Engineer: The target is YbhB and YbcL, from Gammaproteobacteria.

Target sequence: MAKIQIIVGTVEGTAWKAAQSAAVIMEKLGHQAEVNEETTPQDLLRDSNEILLVCCSTTGNGEIPRNIYPVYSALDNEVLDLSGRRYGVIALGDRGYPRFAHAGLLLEDAFYRSGARRIGDILTIDAQVEDRPHFAAAIWAKDWVNDIGHELH

Starting binder: MSEALRRRLARVSRMSREAFKRIAREEGLSPEETREALAEARRERDPSDAELYELFIEAGFSDEELERAARRLVRSYIRRWRRRRRRRAA

Predicted starting complex, target first:
């Protein structure tokens, strides 16, 4: 059983729905998954046993949504030490805009530079071709959480 | 889509709607706030939500597990709604 904190960056709620759908699937598979709807930087350190899952959309300018920017800023300014932590990334974007999925990729880099190490591949969801991002996230999460179990045992 | 699947999906939809007022009260919404939140949730209904519950059914969710999933999503929506409202009022 893994313990997962999902942190969400969103403007219009799409990443939130994706995160909740992923959490529902992971709980069905026997894991503890919590969507933290208003994440503070210190929330990342609240329990060292948590695996972190970033679920973040990208603004039209390729920027990080305001609600998760304090987390990014703390990581980017080296305020948080994530050594020994593991994480995953769901990055939402739209290939019709410059810097496809850029916010999720910035967060991924910030996690890595803070000492965390990713489990599995980054999921990118392209609004140009995926009209059901929460469905895509749920399918991916089923496979991703199996990867956690395999790597930990 | 089979008739059994349609019945299960309709049940989840009904339970979500019936649970909305109770969960809103548990989360501290006034009756007026509950009416506002419910109206907004109905306007924001996503047709693809039925496809998500179909995936859950295919993944082996029981009716009880589907109902818990629906209640989880309703509660999370209400908490987000309340936070957005508090931010607008500030």
């Amino acid at each position: 059983m893994a313990k997962i904190q999902i942190i969400v960056g969103t403007v219009e709620g799409t990443a939130w729905k994706a995160a909740q759908s992923a959490a529902v699937i992971m709980e069905k598979l026997g894991h503890q998954a919590e969507v933290n709807e208003e994440t503070t930087p210190q929330d990342l350190l609240r329990d060292s046993n948590e695996i972190l899952l970033v679920c973040c959309s990208t603004t039209g300018n390729g920027e990080i949504p305001r609600n998760i920017y304090p987390v990014y800023s703390a990581l980017d300014n080296e305020v948080l030490d994530l050594s020994g932590r593991r994480y995953g990334v769901i990055a939402l974007g739209d290939r019709g805009y410059p810097r496809f999925a850029h916010a999720g990729l910035l967060l991924e880099d910030a996690f890595y530079r803070s000492g965390a190490r990713r489990i599995g591949d980054i999921l990118t969801i392209d609004a140009q071709v995926e009209d059901r991002p929460h469905f895509a996230a749920a399918i991916w999460a089923k496979d991703w959480v199996n990867d956690i179990g395999h790597e930990l045992h | 889509m089979s008739e059994a699947l349609r019945r299960r999906l309709a049940r989840v939809s009904r339970m979500s709607r019936e649970a909305f007022k109770r969960i809103a009260r548990e989360e501290g919404l006034s009756p007026e706030e509950t009416r506002e939140a419910l109206a907004e949730a109905r306007r924001e209904r996503d047709p693809s939500d039925a496809e998500l519950y179909e995936l859950f059914i295919e993944a082996g969710f029981s009716d009880e597990e589907l109902e818990r999933a629906a209640r989880r999503l309703v509660r999370s929506y209400i908490r987000r709604w309340r936070r957005r409202r508090r931010r607008r009022a500030a």

Analyst: All structures and binding changes here are computed rather than measured, reflecting how a structure prediction model judges each variant's interface.

Engineer: What does the binder mutation p.Arg83His, in helix 4, do?

Analyst: Predicted binding is about the same. Arg83 forms salt bridges with target Glu37 and Glu38, whereas histidine only grazes Glu38. Binder Arg79 picks up a bridge to Glu37, which may compensate. The starting design remains the parent, the best so far, on which the next step builds.

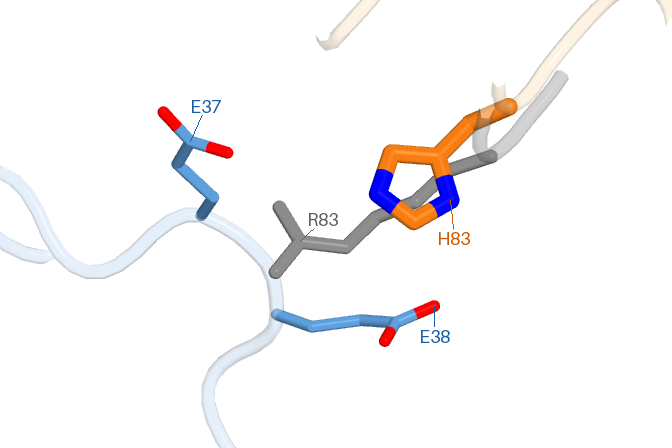
Binder p.Arg83His near target Glu37 and Glu38, with the old side chain gray, the new one orange and target residues blue. Dashes in these pictures mark polar contacts in a single prediction; some don't hold up in repeat predictions, and the text doesn't count them.

Engineer: How about p.Ser48Asn in helix 3 with p.Arg80Lys in helix 4?

Analyst: The pair underperforms in silico and is dropped. In the parent, Ser48 hydrogen-bonds to target His134 and Arg80 rests against target Trp16. The variant cannot be placed reliably, so its contacts offer no explanation.

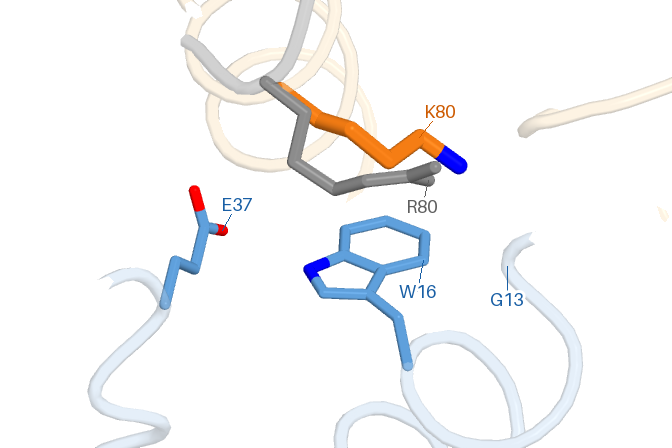
Binder p.Arg80Lys, overlaid on the parent's pose, with target Gly13, Trp16 and Glu37.

Engineer: And p.Leu55Glu in helix 3 with p.Tyr77Arg in helix 4?

Analyst: Predicted binding is weaker, so the parent stays. Leu55 lies against target Phe135 and Ile139, while Tyr77 has no stable contact. A charge probably suits that hydrophobic patch poorly, but the variant's placement is uncertain and either mutation could be responsible.

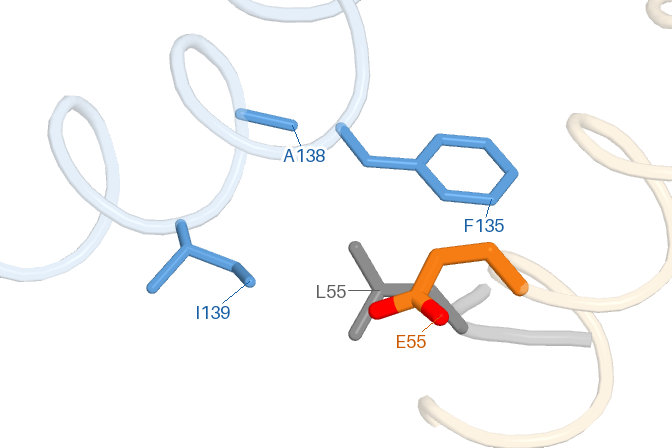
Binder p.Leu55Glu with target Phe135, Ala138 and Ile139.

Engineer: What about p.Leu55Trp alone?

Analyst: It outperforms the parent in silico and is carried forward. Tryptophan keeps the contacts with target Phe135 and Ile139 and also reaches Ile25, Ala138 and Lys142. Its broad ring appears to cover a largely nonpolar surface that leucine only partly fills.

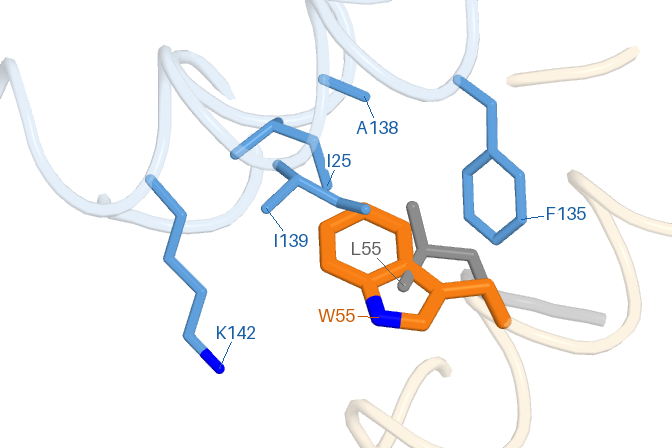
Binder p.Leu55Trp with target Ile25, Phe135, Ala138, Ile139 and Lys142.

Engineer: The next step is p.Arg80Gln, in helix 4.

Analyst: That is predicted to boost binding, and it joins the parent. Like arginine, glutamine leans on target Trp16, but it adds hydrogen bonds to Trp16 and Glu37. The shorter, neutral amide seems better placed to pair with these residues.

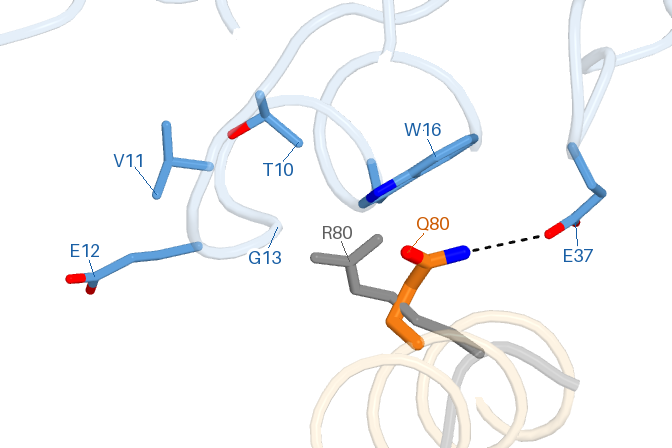
Binder p.Arg80Gln with target residues including Gly13, Trp16 and Glu37.

Engineer: What happens with p.Glu65Ser and p.Arg79Glu, both in helix 4?

Analyst: Predicted binding is far weaker, and neither is kept. In the parent, Glu65 forms a salt bridge with target Lys28, and Arg79 with target Glu37. Removing one charge and reversing the other plausibly breaks both, though no dependable pose emerges and their effects cannot be separated.

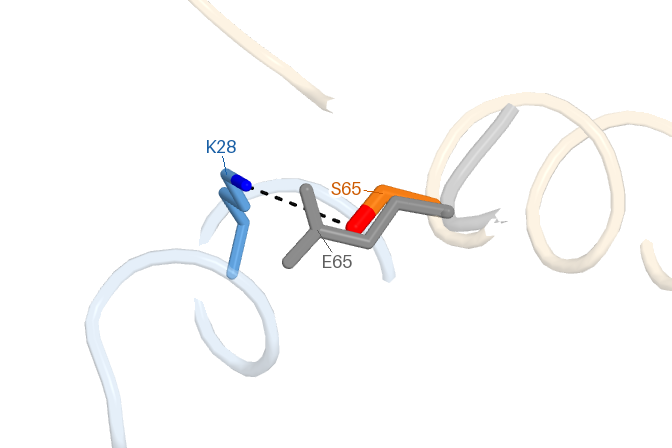
Binder p.Glu65Ser with target Lys28.

Engineer: And p.Arg17Glu in helix 1 with p.Leu73Phe in helix 4?

Analyst: Together they outperform the parent in silico, and both are kept. Leu73 touches target Gln20; phenylalanine extends that to Ser21 and Val24. Binder position 17 has no lasting contact before or after. The ring's wider packing is the likelier cause, but this step does not isolate it.

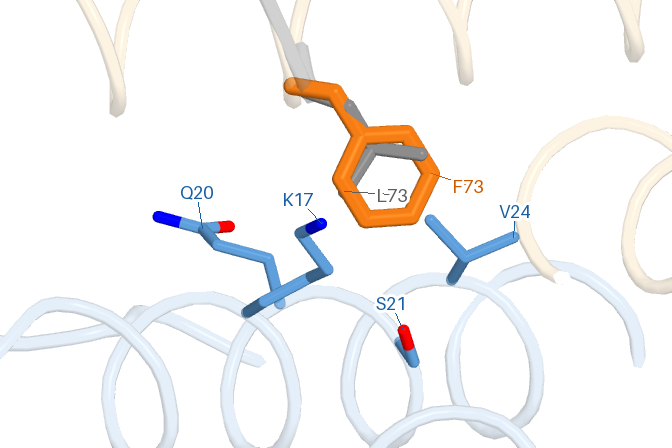
Binder p.Leu73Phe with target Lys17, Gln20, Ser21 and Val24.

Engineer: What does p.Ala10Asp do in helix 1?

Analyst: Predicted binding is essentially unchanged, so the parent stands. Neither residue engages the target steadily, which probably leaves the new charge with little influence.

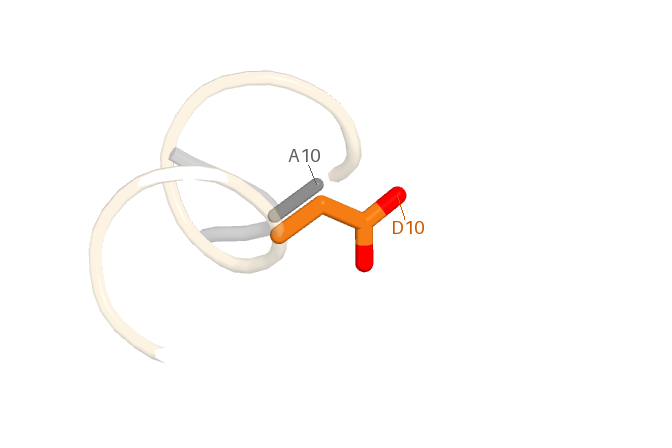
Binder p.Ala10Asp, with no target residue close enough to draw.

Engineer: And p.Lys21Tyr, in the same helix?

Analyst: It performs on a par with the parent in silico and is not adopted. Neither lysine nor tyrosine holds a target contact, so the added ring apparently has nothing to grip.

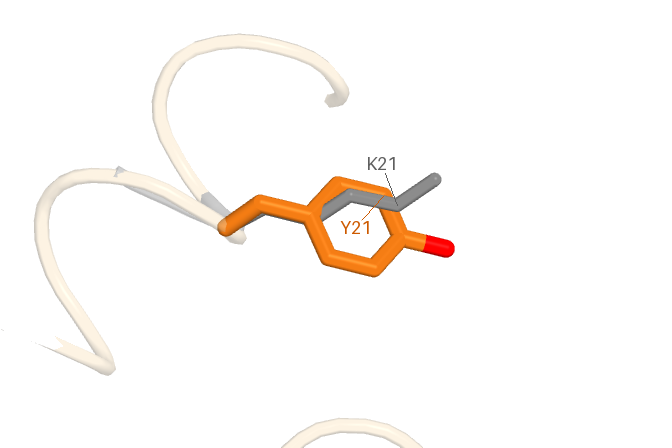
Binder p.Lys21Tyr, with no target residue near enough to show.

Engineer: How about p.Phe61Trp, in the loop before helix 4, with p.Gln80Leu?

Analyst: The combination is predicted to diminish binding and is discarded. Tryptophan meets target Val24, Ile25 and Lys28 as phenylalanine does, but leucine loses the hydrogen bond to target Trp16, merely brushing it and Gly13. Binder Gly60 also loses its backbone hydrogen bond to Lys28. Loop crowding, the missing amide or both could be responsible.

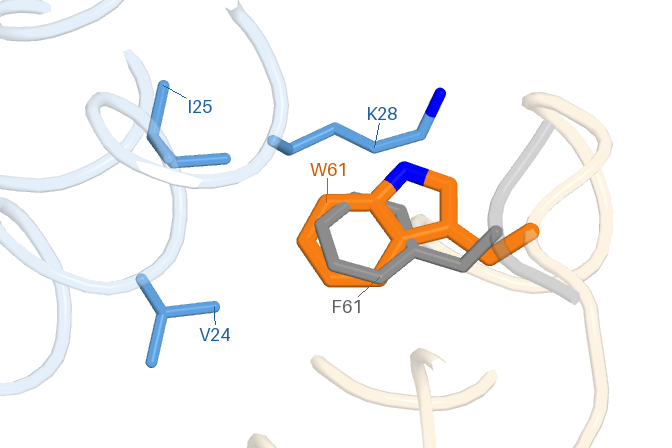
Binder p.Phe61Trp with target Val24, Ile25 and Lys28.

Engineer: What about p.Phe61His by itself?

Analyst: It underperforms severely in silico, so Phe61 stays. No trustworthy pose is available, but the smaller, more polar histidine is presumably a poor match for target Val24, Ile25 and the hydrocarbon stem of Lys28.

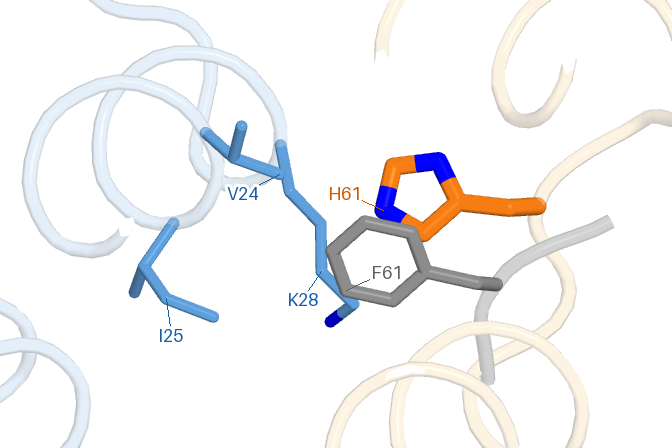
Binder p.Phe61His with target Val24, Ile25 and Lys28.

Engineer: And p.Gly60Asp, next door in the loop?

Analyst: Predicted binding hardly moves, and the parent keeps glycine. The hydrogen bond to target Lys28 survives, probably because it uses the binder's backbone. Binder Ser76 loses its hydrogen bond to target Gln20 at no evident cost.

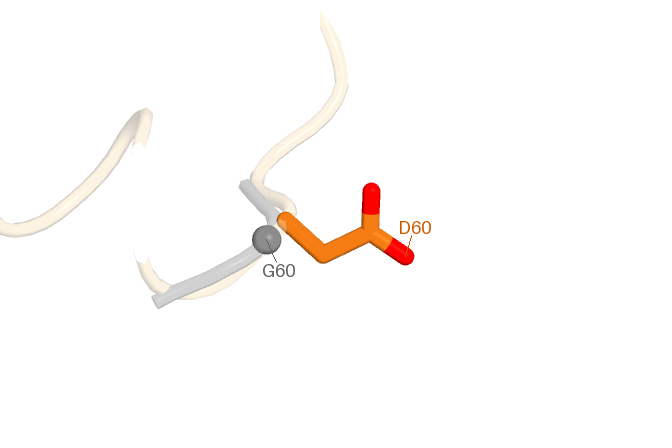
Binder p.Gly60Asp, with no target residue close enough to draw.

Engineer: What comes of p.Ala59Ile, in helix 3?

Analyst: It roughly matches the parent in silico and is left out. Alanine skims target Lys28, while isoleucine settles against target Lys142. That new contact seems too peripheral to matter.

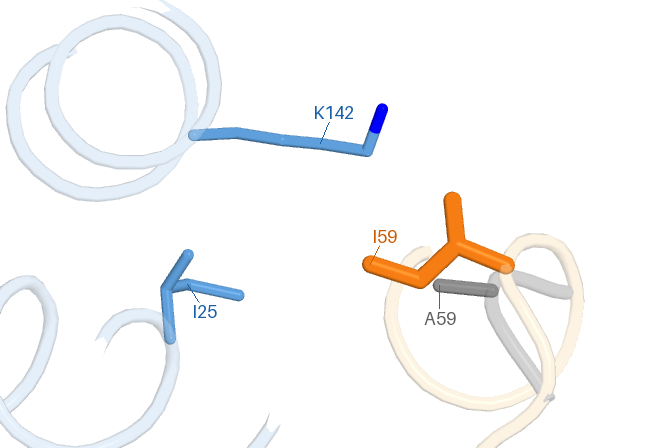
Binder p.Ala59Ile with target Ile25 and Lys142.

Engineer: How does p.Ser76Arg fare in helix 4?

Analyst: It is predicted to diminish binding sharply, so serine stays. Ser76 sits against target Gln20 and hydrogen-bonds to it. Arginine instead reaches target Trp16 and forms a salt bridge with Glu37, while binder Gln80 loses both its packing and its hydrogen bond with Trp16. The long side chain appears to displace a useful neighbour, outweighing the new bridge.

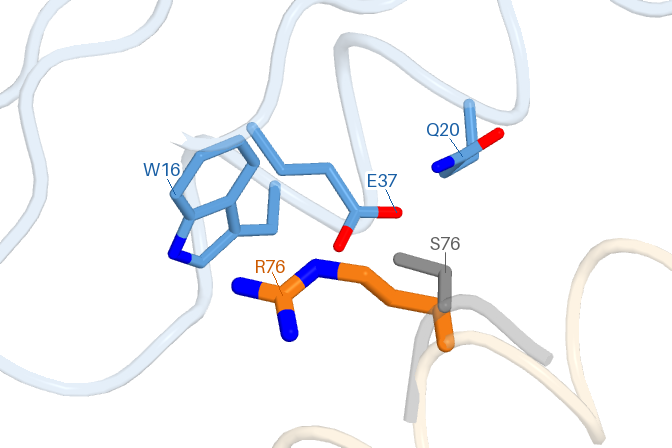
Binder p.Ser76Arg with target Trp16, Gln20 and Glu37.

Engineer: And p.Phe56Ile, in helix 3?

Analyst: Predicted binding is much weaker, and the parent is retained. Phenylalanine presses against target Val24 and Ile25, whereas isoleucine scarcely reaches Ile25. Hydrophobicity alone seems insufficient without the ring's reach and shape.

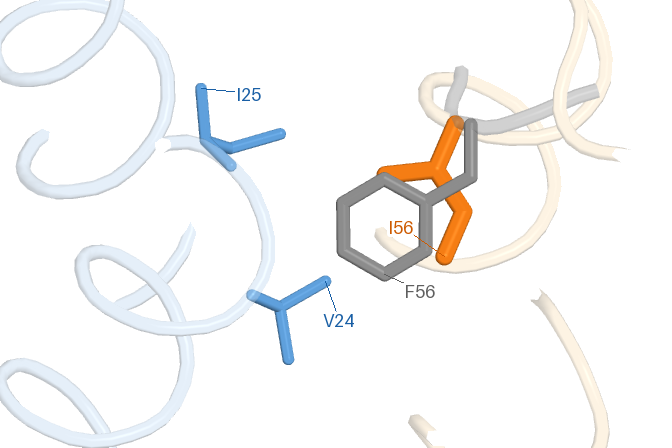
Binder p.Phe56Ile with target Val24 and Ile25.

Engineer: What about p.Glu65Asp, in helix 4?

Analyst: Predicted binding holds level, and Glu65 remains. Aspartate preserves both the packing and the salt bridge with target Lys28, suggesting that the flexible lysine accommodates either acid.

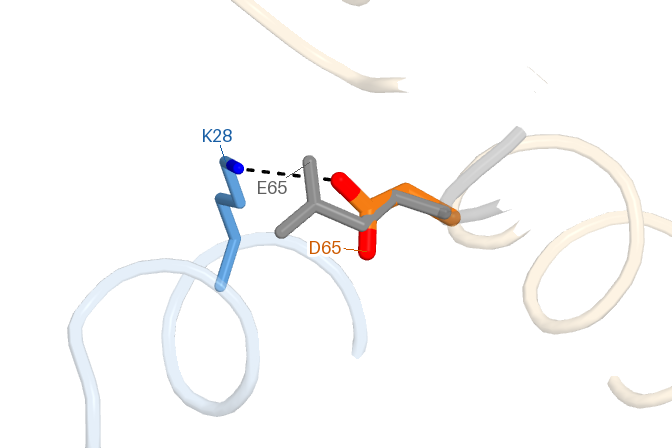
Binder p.Glu65Asp with target Lys28.

Engineer: Which design comes out best overall?

Analyst: The parent carrying p.Arg17Glu, p.Leu55Trp, p.Leu73Phe and p.Arg80Gln. It far outperforms the start in silico, and its interface is confidently predicted.

Final binder: MSEALRRRLARVSRMSEEAFKRIAREEGLSPEETREALAEARRERDPSDAELYEWFIEAGFSDEELERAARRFVRSYIRQWRRRRRRRAA

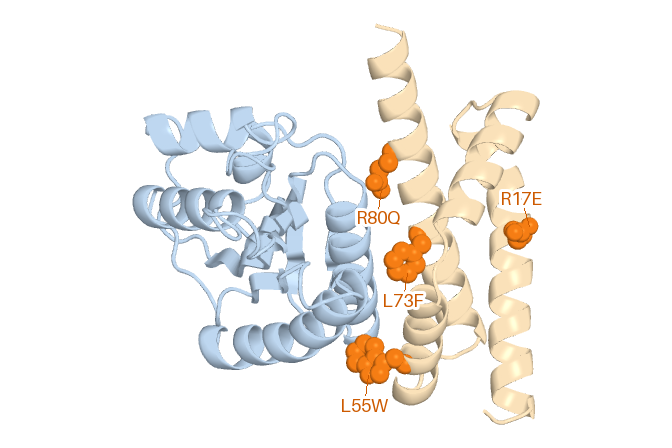
The final complex, with the target pale blue, the binder pale orange and side chains that differ from the start as orange spheres.

Engineer: So what does this target want from a binder?

Analyst: The predictions favor an aromatic core over the target's helices. Binder Trp55 covers the patch around target Phe135 and Ile139, while binder Phe56 and Phe61 cover target Val24 and Ile25. Binder Phe73 probably helps against target Gln20, Ser21 and Val24.

Around that core, they favor compact polar side chains: binder Ser76 against target Gln20, and the amide of binder Gln80 against target Trp16. Complementary charges line the rim. Either acid serves at binder position 65 opposite target Lys28, and binder Asp49, Glu51 and Arg72 pair with target Lys17, Arg132 and Glu27, respectively. Binder Arg83 meets target Glu37 and Glu38, though histidine is tolerated there, as are the mutations tried at binder positions 10, 21, 59 and 60.

The predictions argue against smaller or more polar replacements for the core rings, and against a long side chain at binder position 76. They also caution against removing the acid at 65 while reversing the charge at 79, a loss seen only for the two together.